Designing a minibinder against a Pseudomonas acetyltransferase

The site on this GNAT family N-acetyltransferase from Pseudomonas poses an awkward chemical problem. Oily side chains lie among charges of both signs, and a binder has to cover the greasy patches without stranding a charge or crowding it with another of the same sign. Our starting point is a 93-residue minibinder. All structures and effects here come from a prediction model, not from measurement, and real binding may differ.

Target sequence: MDTLRPYTLADRDLCLAIFDSNVPHYFDPIERERFSSFLMAPLGHYFVVERDGEVVACGGYLVLSDPSVAELTWGMVKNDRHGGGLGRFLTQARLDVMKSLPGVTRAYINTSQRVQGFYSTIGFAVTSVEVDGHGRGIDSVKMELTIS

Starting binder: SEIEEVIKMAEEILEELGEADPEKKKFEEEAKKEMKEMVKEVLESGEQDADEVKSKLKELKKNMREELKKPKPDYSAIYQSLLEIILGKPLRR

Predicted structure:
Amino acid sequence: MDTLRPYTLADRDLCLAIFDSNVPHYFDPIERERFSSFLMAPLGHYFVVERDGEVVACGGYLVLSDPSVAELTWGMVKNDRHGGGLGRFLTQARLDVMKSLPGVTRAYINTSQRVQGFYSTIGFAVTSVEVDGHGRGIDSVKMELTIS
Amino acid sequence: SEIEEVIKMAEEILEELGEADPEKKKFEEEAKKEMKEMVKEVLESGEQDADEVKSKLKELKKNMREELKKPKPDYSAIYQSLLEIILGKPLRR
């Protein structure tokens, strides 16, 4: 049974291990310091997913300065758990919260070409691509979804 | 040096934040260590300009003091702004 719960600082090393398990295919090593620093005091709301007492995924959301837009932040699944529905669970749980927020009408993500196909299955559409935008071999693929 | 000046300015911000928020106080020393390494990297590589960083840190310190007067200060936003100023880019992906 998968459950979503708030991230706390006690989860930081576990979330870094999840990040590390996705290097180099899904994240460039250069991104590690940004993620580590983000985890010290996340903006918005950050969460972990537990399966059988193990933290197996993490991700959050943040309402942007345009308050009609909320961003999905630093979403990832432990590499050996890909393909088991955790990514969809994490994404849908965050989208459901966003739908409950007054005034939020669009979801935004800065993802990569390695993951954009997944977000397309949920209904996100590509709005821009920057080759190597996250690091060598990992493009910045910005995507949006209308949620109200 | 300019690197040491920036480090000192950033450490002062972290210390003021730790005086205001017990949660930030708990990891203040780890944050200082990570921040020091980040400052050295971005200034030695030339990715960031020291005078520009100092100017932004002075503005952040002023904004932090106004924020800390509020009934429910956003301590995380202050911390994130500090690191984004040094790094020159958002901590969000």

Every mutation is in the binder, and each variant is built on, and compared with, the best design so far.

1. What does Lys24Arg do to predicted binding? Result: It enhances it greatly. In the binder's second helix, Lys24 only grazes target Ala41. Arginine instead rests against target Leu9 and hydrogen-bonds to the backbone of target Met40, so its longer reach seems to tie two parts of the site together. Nearby, binder Glu23 also picks up target Leu9, although the binder's tail loses some contacts. Arg24 is carried forward.

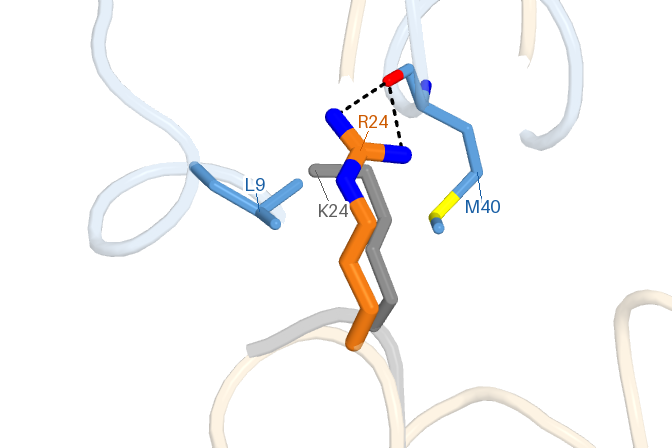
Lys24Arg by target Leu9 and Met40, with the old binder laid onto the new pose; in the close-ups, old side chains are gray, new ones orange and target residues blue. Each close-up shows one of several predicted models, with close polar atoms joined by dashes; some don't hold up in repeat predictions, and the text doesn't count them.

2. What is the expected binding outcome of Glu23Asp + Leu83Ile + Arg93Pro? Result: Probably much weaker binding. The model cannot place this variant with confidence. Binder Arg93, the last residue of the tail, had lain against target Phe27, Trp74 and His134 and formed a salt bridge with target Glu31. Proline has neither its reach nor its charge, a plausible cause, though the other mutations may contribute.

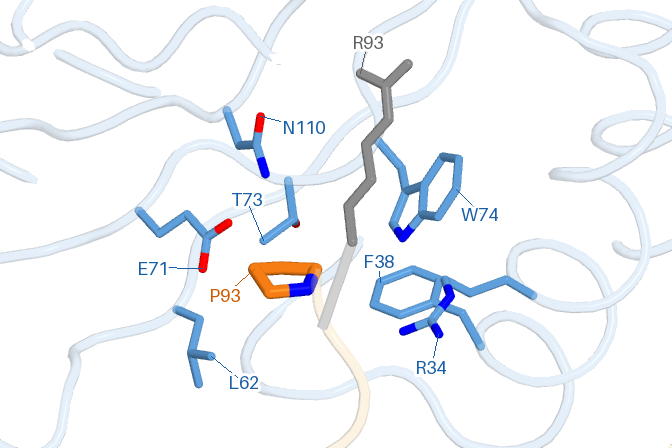
Arg93Pro laid onto the earlier pose, near target Glu71, Trp74 and Asn110.

3. Should we expect Phe27Tyr + Glu34His + Tyr79Trp to boost binding? Result: No, expect a steep decline. No reliable binding position emerges. Previously, binder Phe27 and Tyr79 both leaned on target Met40 from separate helices, while binder Glu34 hydrogen-bonded to target Ser36 and Ser37. Extra bulk or lost hydrogen bonds could be responsible, but the effects cannot be separated.

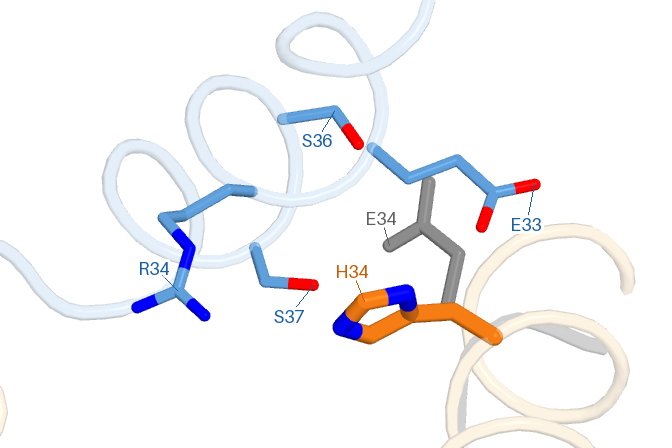
Glu34His laid onto the earlier pose, beside target Glu33, Ser36 and Ser37.

4. If we introduce Glu34Ala + Pro90His + Leu91Glu, is binding predicted to drop? Result: Yes, it is predicted to drop sharply. The model is unsure where the binder sits. Alanine cannot make binder Glu34's hydrogen bonds, and glutamate puts a charge where the tail's Leu91 nestled against target Arg34, Ser37 and Phe38. Either could be costly, whereas binder Pro90 had little contact to lose.

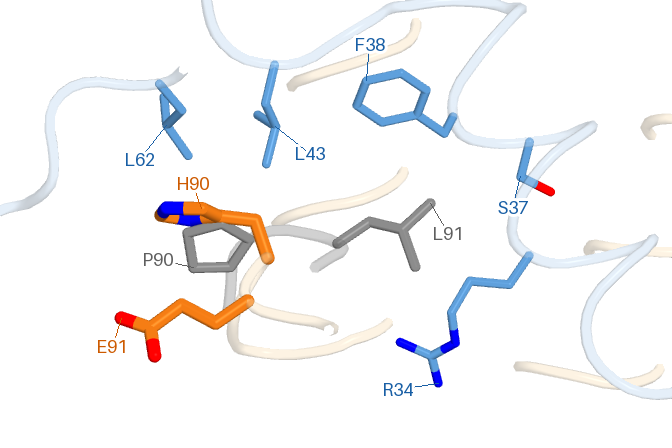
Leu91Glu and Pro90His laid onto the earlier pose, near target Arg34, Phe38 and Leu43.

5. In the model, does Phe27Tyr + Gln80Arg + Pro90Glu tighten or loosen the complex? Result: It loosens the modelled complex considerably. Binder Tyr27 keeps the ring's contacts and adds a hydrogen bond to target Asp13. In the binder's fourth helix, Arg80 preserves glutamine's hydrogen bonds to the backbone of target Ala41 and Pro42 but no longer lies against target Leu43. Binder Glu90 finds no lasting partner. These modest shifts hardly explain so large a loss.

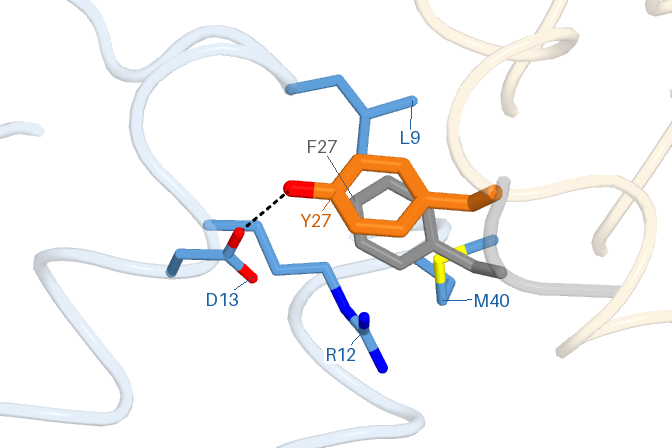
Phe27Tyr among target Leu9, Arg12, Asp13 and Met40.

6. On a budget that covers only predicted improvements, does Arg24Val + Glu34His + Arg92Trp qualify? Result: It doesn't; predicted binding falls a long way. The model settles on no trustworthy arrangement. Valine cannot reproduce binder Arg24's side-chain hydrogen bond, histidine alters the polar contact with target Ser36 and Ser37, and tryptophan removes the charge that paired binder Arg92 with target Glu71. Any of these might matter.

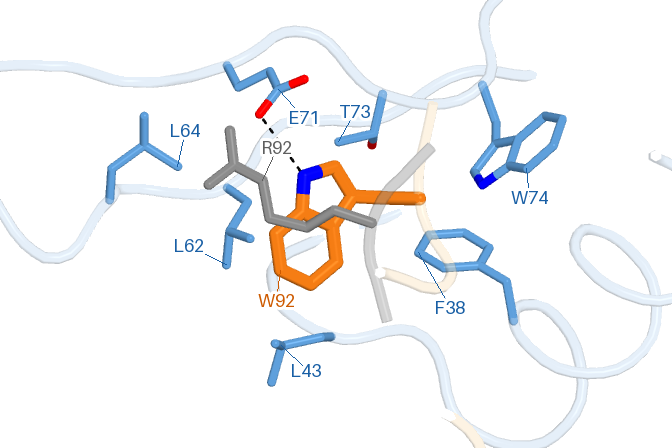
Arg92Trp near target Leu62, Glu71 and Trp74.

7. What does Arg93Gln do to predicted binding? Result: It impairs it severely. This mutation alone leaves the model unable to dock the binder with confidence. Glutamine is still polar, but it is shorter and neutral. The site probably needs arginine's positive, flat tip, which can both pair with target Glu31 and lie against the rings of target Phe27, Trp74 and His134.

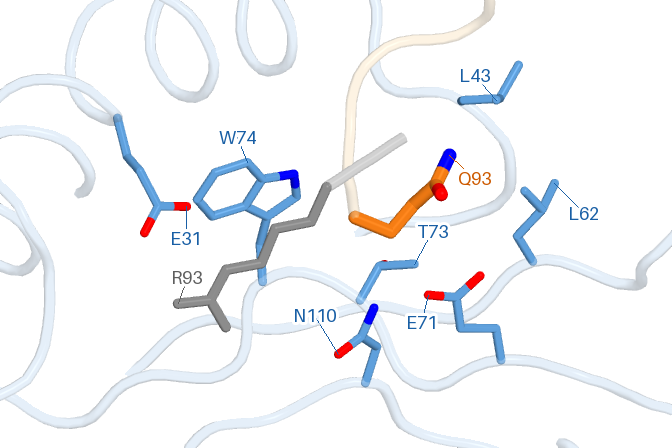
Arg93Gln with target Glu31, Trp74 and Asn110 among the residues drawn.

8. What is the expected outcome of Arg24Phe + Phe27Asn + Glu84Gln? Result: Probably greatly diminished binding. The complex has no dependable geometry. Phenylalanine cannot donate binder Arg24's hydrogen bond, and asparagine removes the ring that covered target Leu9, Arg12 and Met40. These look likelier causes than the change at binder Glu84, which only brushed target Leu43.

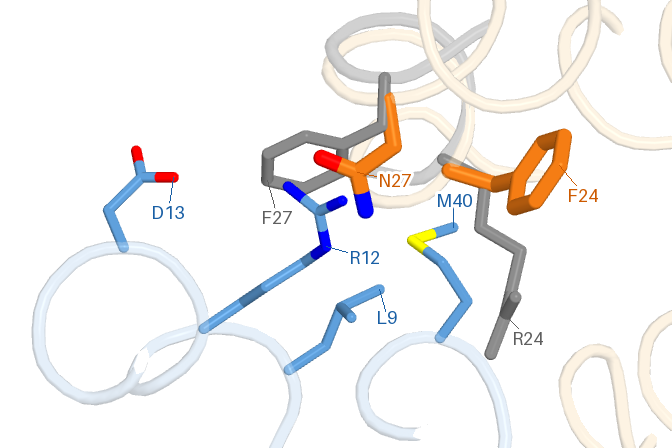
Phe27Asn and Arg24Phe laid onto the earlier pose, by target Leu9, Arg12 and Met40.

9. Should we expect Glu34Gln + Leu83Phe + Glu84Leu to boost binding? Result: No, a large decline is likely. Binder Gln34 still hydrogen-bonds to target Ser36 and Ser37, binder Phe83 adds contact with target Ser37 and Met40, and binder Leu84 makes no consistent contact. Elsewhere, binder Glu23, Arg92 and Arg93 lose hydrogen bonds, and binder Glu37 approaches the equally negative target Glu33. The local gain may come at the expense of the wider fit.

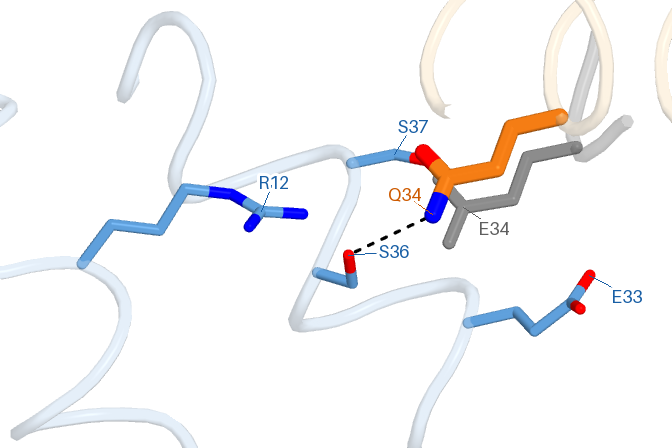
Glu34Gln beside target Arg12, Glu33, Ser36 and Ser37.

10. With Glu30Thr + Ser76Tyr + Pro90Phe in place, is binding predicted to drop? Result: Yes, and by a wide margin. The binder's new Thr30, Tyr76 and Phe90 touch target Met40, Ala41 and Arg34, respectively. However, binder Glu30's salt bridge to target Arg12 disappears, as do the contacts of binder Arg24 with target Leu9 and binder Phe27 with target Arg12. The added packing apparently fails to make up for these losses.

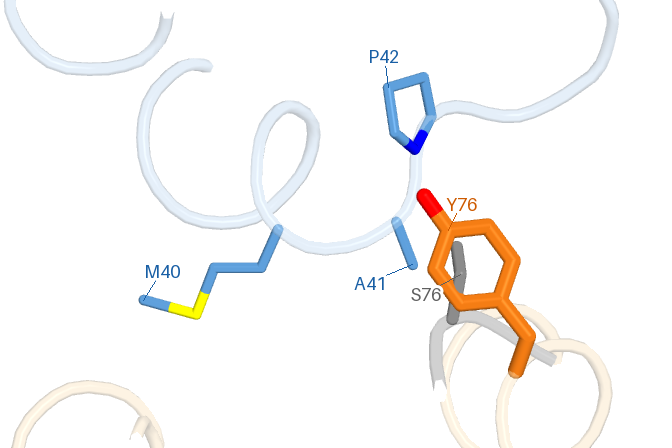
Ser76Tyr next to target Met40, Ala41 and Pro42.

11. In the model, does Phe27Tyr + Glu37Lys + Leu83Asn tighten or loosen the complex? Result: It tightens the modelled complex. Binder Tyr27 keeps the ring's packing and hydrogen-bonds to the backbone of target Leu9. Binder Lys37 lies against target Glu33, a suitable neighbor for a positive charge, where glutamate had no stable partner. Binder Asn83 turns a glancing contact with target Ser37 into a hydrogen bond to its backbone. Meanwhile, binder Glu34 trades its serine hydrogen bonds for a salt bridge with target Arg32. All three mutations are carried forward and share the credit, since Tyr27 also appears in variants that fare badly.

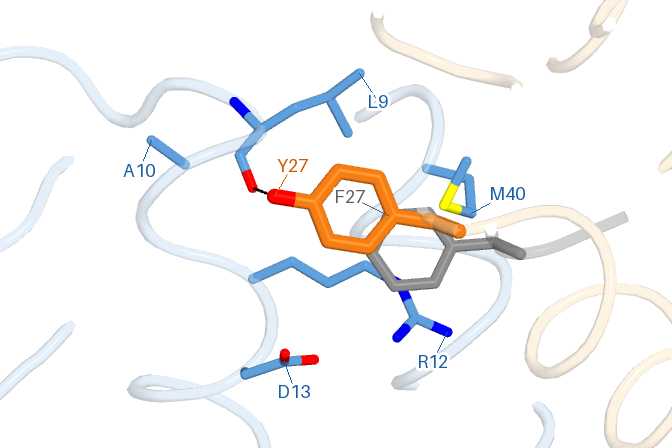
Phe27Tyr with target Leu9, Ala10, Arg12, Asp13 and Met40.

12. If we can afford only variants with better predicted binding, does Tyr27Arg qualify? Result: It doesn't; predicted binding goes far down. Binder Tyr27 covered target Leu9, Arg12 and Met40, whereas arginine holds on to nothing and the binder adopts a different pose. A flexible cation is probably a poor substitute for a ring on a greasy patch that already has a positive charge beside it.

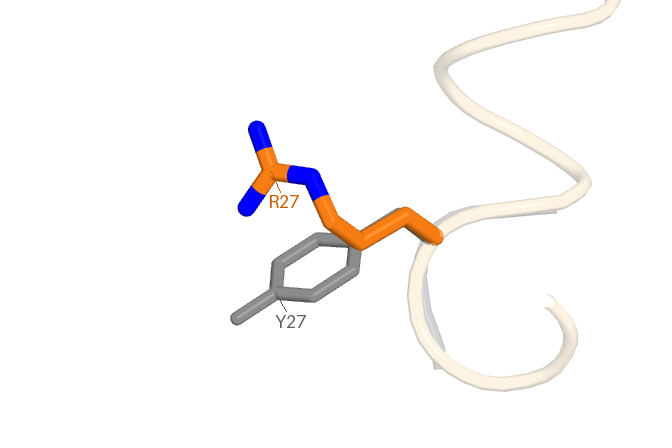
Tyr27Arg with the old binder laid onto the new pose, where no target residue is close enough to be drawn.

13. What does Met38Ser do to predicted binding? Result: It weakens it substantially. Binder Met38, in the second helix, stretches across target Glu33, Arg34 and Ser37, while serine scarcely reaches target Glu33. Binder Glu34 also switches its salt bridge from target Arg32 to Arg12. The lost packing is the likely cause: even polar residues have carbon-rich stems that a long nonpolar side chain can cover.

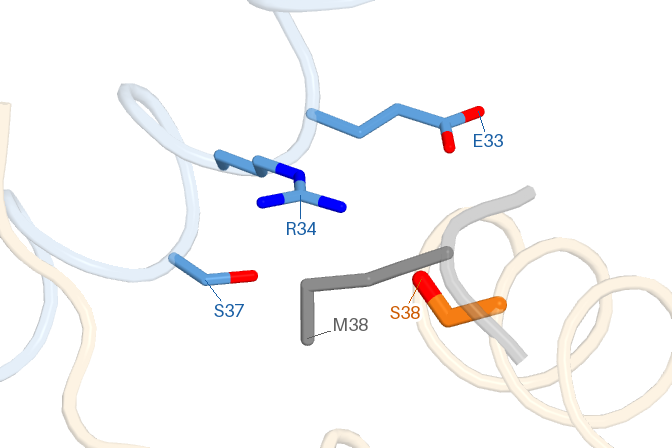
Met38Ser facing target Glu33, Arg34 and Ser37.

14. What is the expected binding outcome of Glu23Asp? Result: Probably diminished binding. Binder Glu23 rests on target Leu9, and aspartate, one carbon shorter, only skims it. The charge is unchanged, so side-chain length seems to be what counts here.

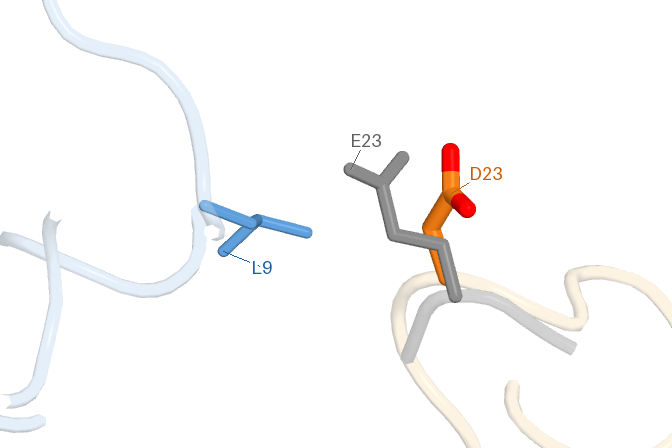
Glu23Asp beside target Leu9.

15. Should we expect Pro90Tyr + Arg92Thr + Arg93Ile to boost binding? Result: No, expect a major decline. The model finds no convincing placement. The binder's tail gives up the arginines that paired with target Glu71 and Glu31, and short, branched, neutral side chains cannot replace them. This fits the effect of Arg93Gln, although the separate costs at binder positions 90 and 92 are unknown.

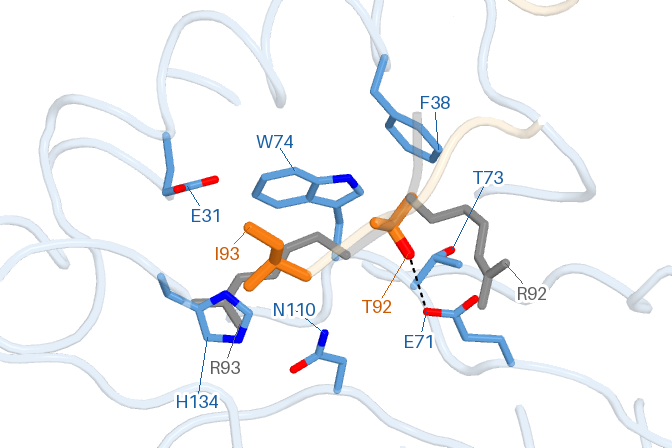
Arg93Ile and Arg92Thr near target Glu31, Glu71, Trp74 and His134.

16. Suppose we make Arg24Phe + Ser76Lys + Arg93Gln: is binding predicted to drop? Result: Yes, a steep drop is predicted. The binder's position becomes uncertain. Arg93Gln was damaging by itself and may suffice here, but the variant also removes the side chain that bonded to the backbone of target Met40. Binder Ser76 made only light contact with target Ala41, and lysine's effect there is unresolved.

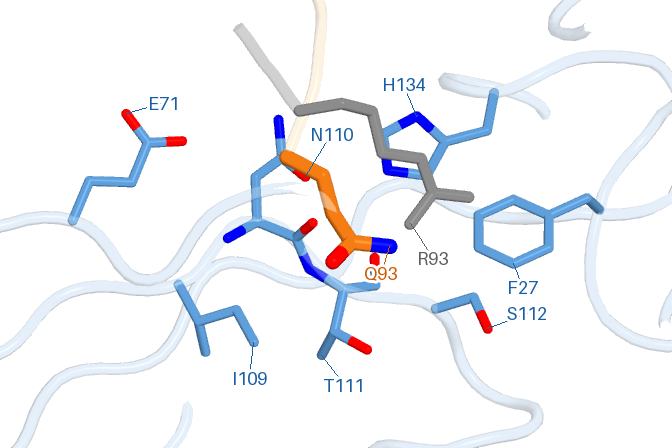
Arg93Gln laid onto the earlier pose, near target Phe27, Asn110 and His134.

17. In the model, does Glu34Lys tighten or loosen the complex? Result: It loosens the modelled complex markedly. Binder Glu34 paired with target Arg32 despite sitting near target Glu33. Lysine forms a salt bridge with target Glu33 and a hydrogen bond with target Ser36, but gives up the Arg32 pairing and comes close to positive target Arg12. Binder Lys37 also loses target Glu33, and binder Tyr27 shifts its hydrogen bond from target Leu9 to Asp13. Reversing the charge seems to disturb more than it repairs.

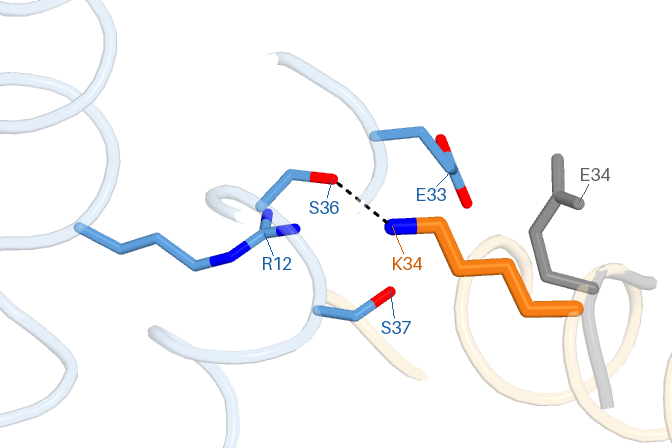
Glu34Lys by target Arg12, Glu33, Ser36 and Ser37, with the old binder laid onto the new pose.

The best design overall is variant 11, which carries Lys24Arg + Phe27Tyr + Glu37Lys + Leu83Asn. It is predicted to bind far better than the starting binder, and the model is confident of its interface.

Final binder: SEIEEVIKMAEEILEELGEADPERKKYEEEAKKEMKKMVKEVLESGEQDADEVKSKLKELKKNMREELKKPKPDYSAIYQSLNEIILGKPLRR

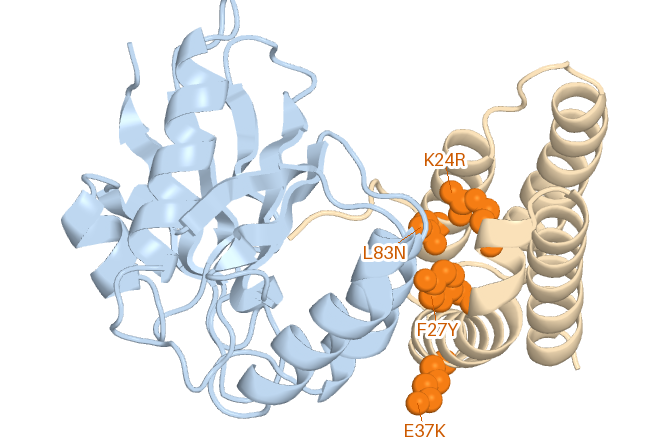
The whole final complex, with the target pale blue, the binder pale orange and the side chains that differ from the start shown as orange spheres.

So what does this target want? Around target Leu9 and Met40, the predictions favor a long side chain at binder position 23, arginine at 24 and an aromatic ring at 27. Along the target's Glu33 to Ser37 stretch, they favor methionine's reach at binder position 38 and glutamate over lysine at 34. At the tail, they favor Arg93, set against target Glu31 and the nearby aromatic rings. Single mutations support each of these choices.

Other preferences are less certain, because they were tested only in combination. Binder Lys37 and Asn83 help as a set with Tyr27. Binder Glu30 and Arg92 supply salt bridges to target Arg12 and Glu71, Tyr79 and Gln80 hold the region from target Met40 to Leu43, and Leu91 covers target Phe38.

The predictions argue against shortening the side chains that pack, placing a positive charge at binder position 27 or 34, and neutralizing the end of the tail. They also give little reason to trade an established polar contact for extra bulk.